Refining a minibinder against a chalcone isomerase domain protein

A tryptophan in a loop, with a phenylalanine close on either side, is the landmark of this site on a chalcone isomerase domain-containing protein from Betaproteobacteria. Beside this aromatic patch lie a second loop and a helix, both rich in charged residues. The binder has 66 residues and meets the site with two helices. All structures and changes in binding described here are computed, and none has been checked by experiment.

Target sequence: MKRRDAAALMLAAVAMPLRASEGAAALTPELRAALPQAELAGQATLSFWGFEVYRARLWVAPGFKSSDYAKHNFALELIYLRDFSGADIASRSIKEMRRQGPMAAGQEAGWETQMRTLFPDVKTNQRITGIHQVGRGAVFLYNGQPLGEIRDPTFAKLFFGIWLAPQTSEPRMRSSLLGAAAEAP

Starting binder: DILEEIIKAARKLIILKEELEEAKEANEGDDEEFDEEEYEEMEDEFEFALIFIKSLINEYREEEEQ

Computed backbone of the complex, before any changes:
Amino acid sequence: MKRRDAAALMLAAVAMPLRASEGAAALTPELRAALPQAELAGQATLSFWGFEVYRARLWVAPGFKSSDYAKHNFALELIYLRDFSGADIASRSIKEMRRQGPMAAGQEAGWETQMRTLFPDVKTNQRITGIHQVGRGAVFLYNGQPLGEIRDPTFAKLFFGIWLAPQTSEPRMRSSLLGAAAEAP
Amino acid sequence: DILEEIIKAARKLIILKEELEEAKEANEGDDEEFDEEEYEEMEDEFEFALIFIKSLINEYREEEEQ
């Protein structure tokens, strides 16, 4: 049965950026402070049905390995190209995290509540940046300003796994974000 | 044009809704070839499409308020 394959391969699967000529992203002062030796690993634009949704950039510390990304510090910058409510961002994040395996219902609900509390509504060209801190959790920024943190390494692994785990719904986007840091030998 | 984008997205949503209904009928019909993973991906796409269309509509409303 192939109808389902066609739906899964829709325009959302083509995260390939139409803006390959955007040039190099600059490390912002807040990211420089949090990750002083970070380098851009890669970037990609998420598209859905031919519409651009957000641009993503992955900033990694020296020695980063994609196969065990949860053991490294890094930052993921999302620049939104459409308006989304913080509640929708939180609920989508939980949905995408489930692709990596079952979560206990109480744990899942608690994480969604924390994200709903932290995440603002976003407008076009606004940014949410997640910073992965090994052994601690995730720190979030909104347009460079602190939002808060979720101090749970298990949450952070699953949250950043939305983009970086092999189970991602967007494998081409994962490849573009990882760039030269990809797990290939 | 935001209205054209909304119309385009709405047409795709209708097609996806029809595909979901067909897949749901296959699941209820004892079809051993029913692919639960593929069905879940279609439901996820539909759910995100609703969020996306809501975003487009909100952008349209904000433009009218200007």

Each step makes substitutions in the parent, meaning the best binder so far.

Step 1. Carrying glutamate 22 to asparagine, phenylalanine 48 to isoleucine and leucine 56 to glutamine, the binder probably binds no differently from the parent, which stays. Position 22 has no steady contact. Ile48, in the second helix, still meets the target's Phe48 and Arg92 but misses Val53, while Gln56 leaves the target's Arg82 and only grazes Phe51. The binder shifts and loses its salt bridge to target Arg99, so the contacts do not explain the even result.

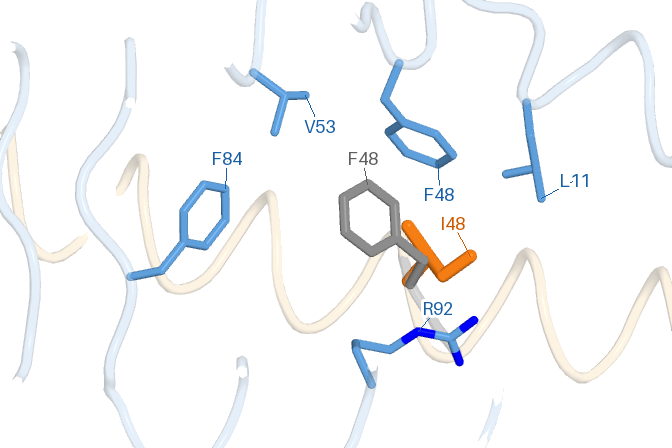
Phenylalanine 48 to isoleucine near target Phe48, Val53, Phe84 and Arg92, with the old side chain gray, the new one orange and target residues blue. Dashes in these pictures mark polar contacts in a single prediction; a bond that most other predictions lack is treated as absent in the text.

Step 2. The glutamate 22 to isoleucine variant looks, in the prediction, like neither a better nor a worse binder, and is not kept. Neither side chain at this first-helix position holds on to the target, which probably explains the indifference.

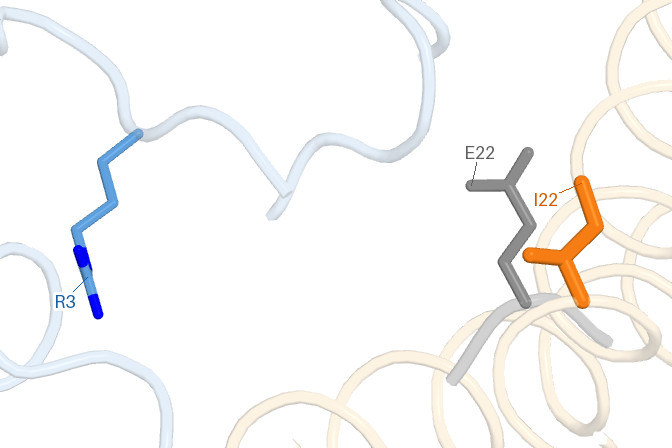
Glutamate 22 to isoleucine, with target Arg3.

Step 3. Once alanine 9 to leucine, aspartate 35 to serine and alanine 49 to leucine are made, the predicted interaction is severely undermined, and the parent stays. Both alanines rest against the target's Trp49, and neither leucine does: Leu9 meets target Phe51, and Leu49 retains only target Phe48. Loop position 35 makes no lasting contact. The binder moves, suggesting that the added bulk does not fit beside the tryptophan.

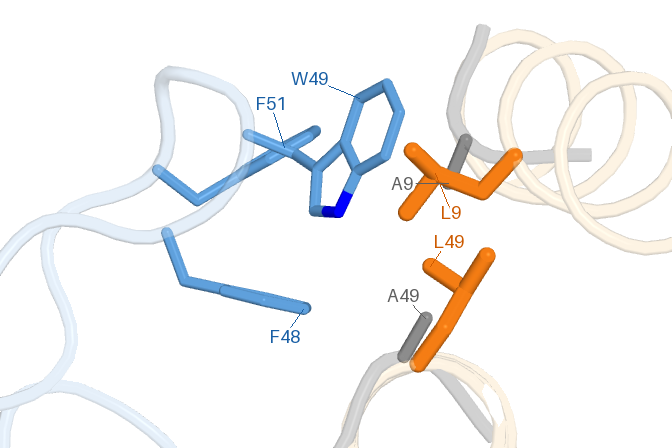
Alanine 9 to leucine and alanine 49 to leucine, with target Phe48, Trp49 and Phe51.

Step 4. In terms of predicted binding, glutamate 22 to aspartate, glutamate 38 to arginine and isoleucine 51 to tryptophan are a long way backward, and are dropped. Only position 51 touches the target, lying against Phe84 and Asp88 before and after. The binder's Ser55 and Glu59 lose their hydrogen bonds to the backbone of target Asp83, and the salt bridge to Arg99 breaks. The large ring may be to blame, though it is not tested alone.

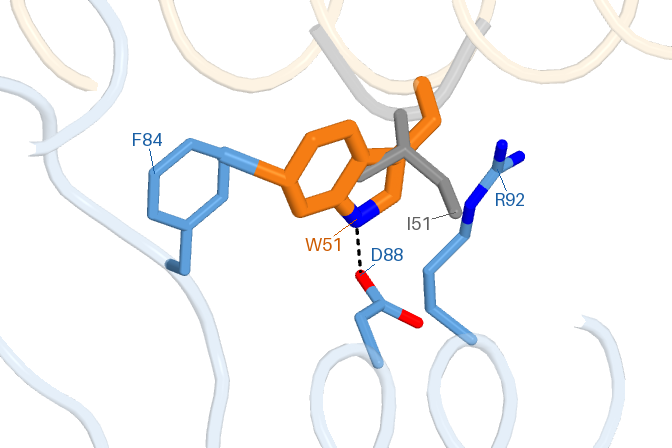
Isoleucine 51 to tryptophan, with target Phe84, Asp88 and Arg92.

Step 5. Computed against the parent, alanine 49 to leucine alone is strongly negative for binding, and is rejected. Position 49 again loses the target's Trp49. As the binder shifts, its Ala9 also leaves Trp49, and its Phe52 leaves target Phe48. This substitution is enough for a loss like that of step 3, apparently because there is little room here.

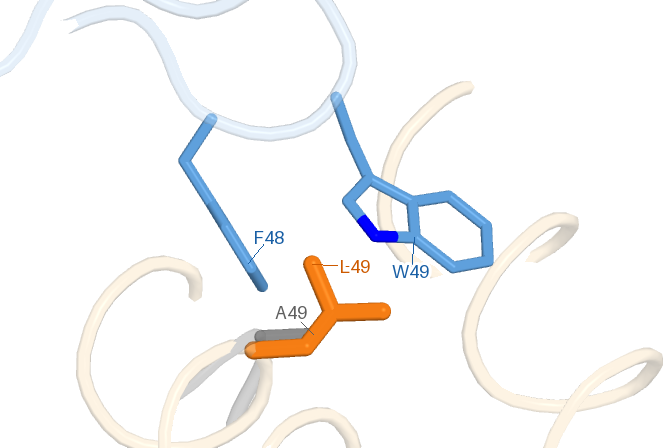
Alanine 49 to leucine, with target Phe48 and Trp49.

Step 6. With phenylalanine 34 to glutamate introduced, predicted affinity holds steady, and the parent remains. This binder loop position has no stable contact in either form, so even exchanging a ring for a charge seems to matter little.

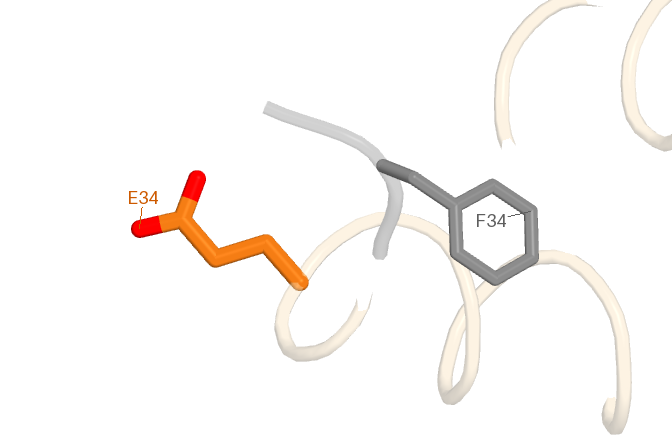
Phenylalanine 34 to glutamate, with the old binder laid onto the new pose and no target residue near enough to draw.

Step 7. Carrying lysine 8 to phenylalanine, the binder is probably stronger, and it becomes the new parent. The lysine, in the first helix, only brushes the target's Phe51, whereas the phenylalanine settles against it. Ring against ring likely buries more nonpolar surface than a flexible, charged chain can.

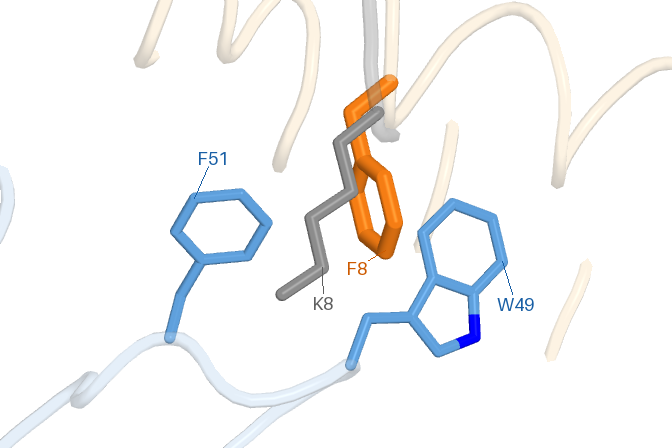
Lysine 8 to phenylalanine, with target Trp49 and Phe51.

Step 8. The variant with phenylalanine 8 to arginine, lysine 12 to isoleucine and phenylalanine 52 to leucine looks like a worse binder in the prediction, and is set aside. Arg8 still lies on the target's Phe51 and adds a hydrogen bond to the Trp49 backbone. Ile12 keeps the lysine's contact with Trp49, and Leu52 keeps target Phe48 and Phe51 but loses Arg82. Both binder alanines, 9 and 49, leave Trp49. That loss and the missing ring at position 8 are plausible causes.

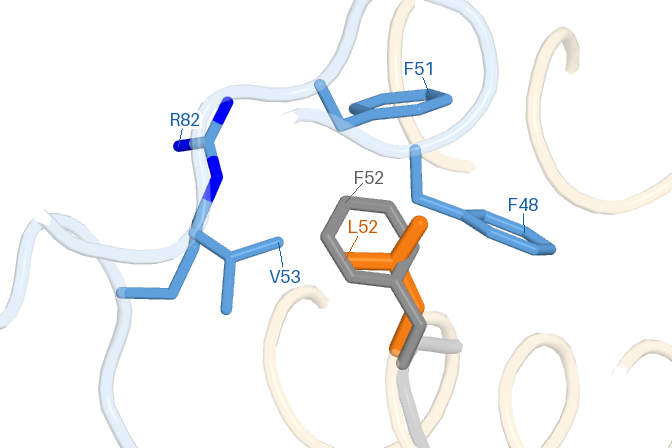
Phenylalanine 52 to leucine, with target Phe48, Phe51, Val53 and Arg82.

Step 9. Once phenylalanine 48 to methionine is made, the modelled interaction is weakened, so the parent stays. The parent's ring sits among the target's Phe48, Val53, Phe84 and Arg92, while methionine reaches only Phe48 and Arg92. It seems to fill this pocket less well, although isoleucine also misses Val53 in step 1, where it comes with other substitutions at no evident cost.

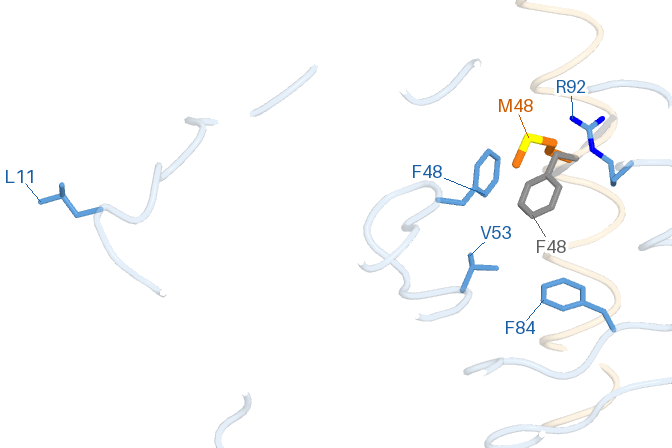
Phenylalanine 48 to methionine, with target Phe48, Val53, Phe84 and Arg92.

Step 10. In terms of predicted binding, phenylalanine 48 to tyrosine is a setback, and is not kept. Tyrosine retains the ring yet also loses the target's Val53 and Phe84, and small gains elsewhere do not compensate. Its hydroxyl may suit the largely nonpolar pocket poorly.

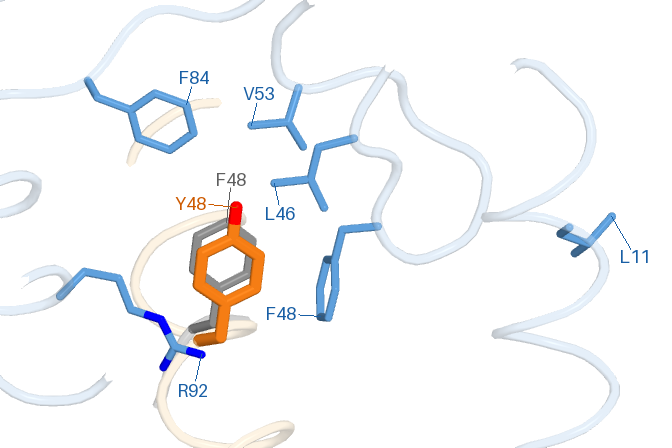
Phenylalanine 48 to tyrosine, with target Phe48, Val53, Phe84 and Arg92.

Step 11. Computed against the parent, glutamate 41 to glutamine, serine 55 to aspartate and glutamate 59 to proline are strongly negative for binding, and are discarded. The glutamates' salt bridges to target Arg99 and Arg82 vanish. Asp55 gives up the serine's hydrogen bond to the target's Asp83 backbone and puts negative charge near Asp88. Proline may also disturb the second helix, and any of these changes could contribute.

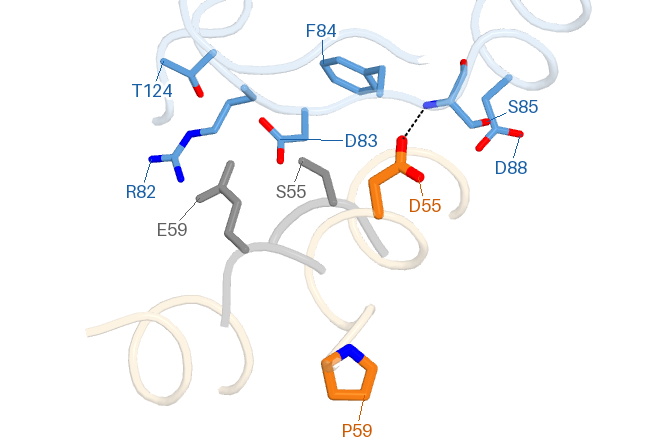
Serine 55 to aspartate and glutamate 59 to proline, with target Arg82, Asp83, Phe84 and Asp88.

Step 12. With glutamate 5 to threonine, glutamate 41 to tryptophan and alanine 49 to proline introduced, predicted affinity falls sharply, and the parent stands. Thr5 keeps the target's Phe51 but loses the salt bridge to Arg82, and Trp41 trades the bridge to Arg99 for a glancing contact. Pro49 keeps the alanine's partners, target Phe48 and Trp49, but may strain the helix. New salt bridges elsewhere do not rescue the design.

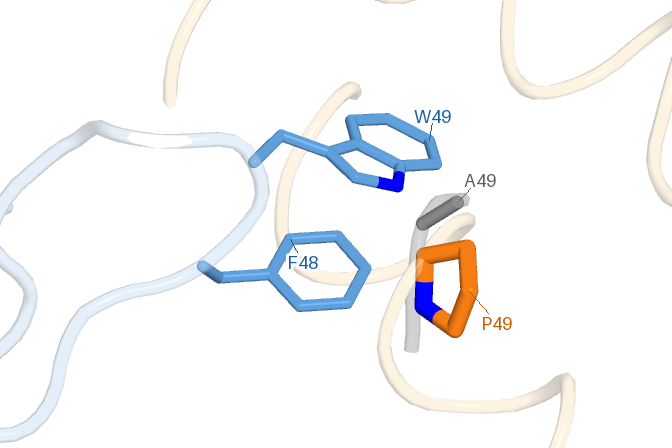
Alanine 49 to proline, with target Phe48 and Trp49.

Step 13. Carrying aspartate 44 to methionine, glutamate 47 to histidine and phenylalanine 52 to leucine, the binder is probably stronger, and all three pass into the new parent. Asp44 forms a salt bridge with the target's Arg92 but sits near the like-charged Glu96. Met44 instead lies along Lys95 and Glu96, with its backbone hydrogen-bonded to Arg92. His47 exchanges a salt bridge to target Lys95 for hydrogen bonds to Ser91 and Arg92, and rests against all three. Leu52 again loses target Arg82, while binder Leu56 gains Phe51. Less repulsion and a closer fit to the target's helix may explain the gain, but no substitution is isolated.

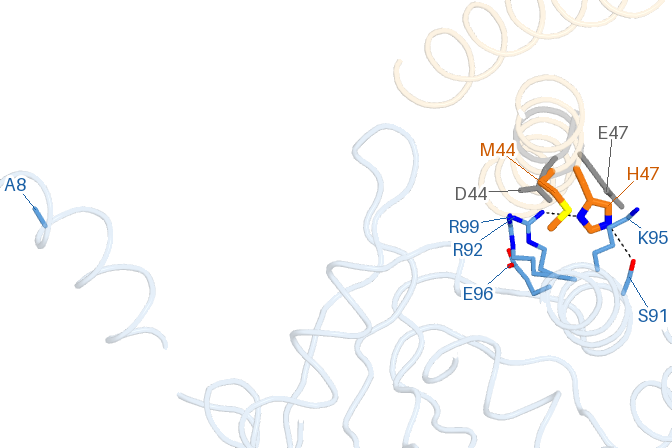
Aspartate 44 to methionine and glutamate 47 to histidine, with target Ser91, Arg92, Lys95 and Glu96.

Step 14. The lysine 54 to arginine variant looks level with the parent in predicted binding, and is not adopted. Both side chains form a salt bridge with the target's Asp88, so either positive group seems to serve.

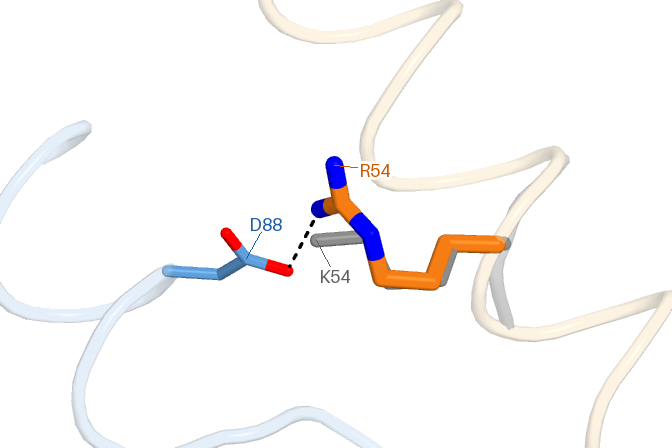
Lysine 54 to arginine, with target Asp88.

Step 15. Once serine 55 to asparagine is made, the predicted interaction is badly undermined, and the serine stays. Asparagine keeps the hydrogen bond to the target's Asp83 backbone but leans on Asp83 instead of Phe84. Farther along, binder His47 loses its hydrogen bonds to target Ser91 and Arg92. The larger side chain may unseat the helix.

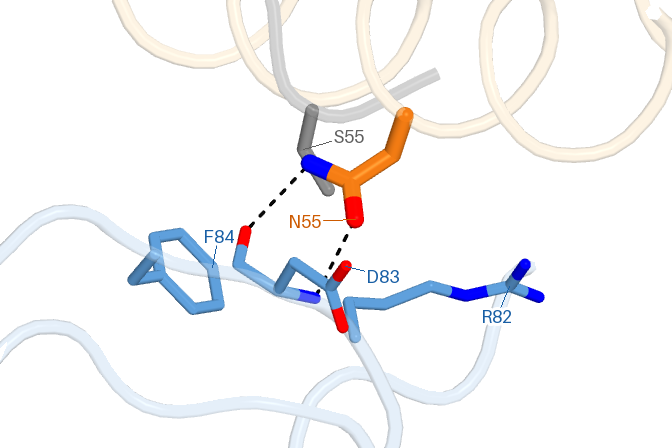
Serine 55 to asparagine, with target Arg82, Asp83 and Phe84.

Step 16. In terms of predicted binding, phenylalanine 48 to histidine is a loss, and is rejected. Like methionine and tyrosine, histidine keeps the target's Phe48 and Arg92 but loses Val53 and Phe84. A smaller, more polar ring probably matches the pocket less well.

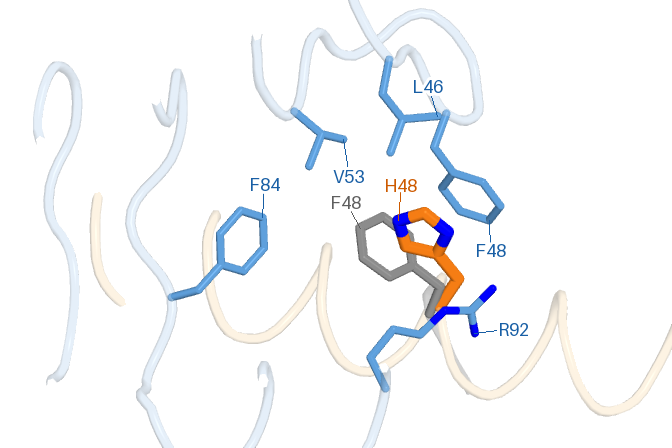
Phenylalanine 48 to histidine, with target Phe48, Val53, Phe84 and Arg92.

The best design overall comes from step 13 and carries Phe8, Met44, His47 and Leu52. It is predicted to bind better than the starting binder, with a confidently modelled interface.

Final binder: DILEEIIFAARKLIILKEELEEAKEANEGDDEEFDEEEYEEMEMEFHFALILIKSLINEYREEEEQ

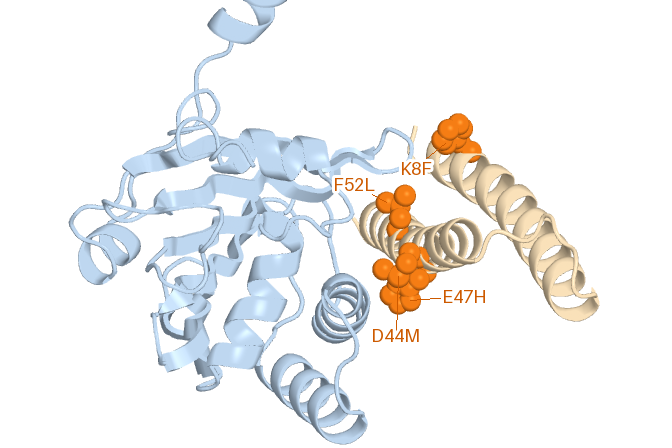
The final complex, with the target pale blue, the binder pale orange and side chains that differ from the start as orange spheres.

Against the target's aromatic patch, the predictions favor phenylalanine at binder position 8, facing Phe51, and at position 48, in the pocket lined by Val53 and Phe84. They favor small side chains where the fit looks tight: alanine at binder position 49, and perhaps 9, beside target Trp49, and serine at 55, against the Asp83 backbone.

Along the target's helix, they favor uncharged Met44 and His47, as tested together with Leu52. The best binder also keeps Glu41 and Glu59 opposite target Arg99 and Arg82, and a positive residue at 54 opposite Asp88, while its positions 22 and 34 appear tolerant. The predictions argue against extra bulk at binder positions 49 and 55 and, less certainly, against tryptophan at 51, proline in the second helix and added negative charge near the target's Asp88.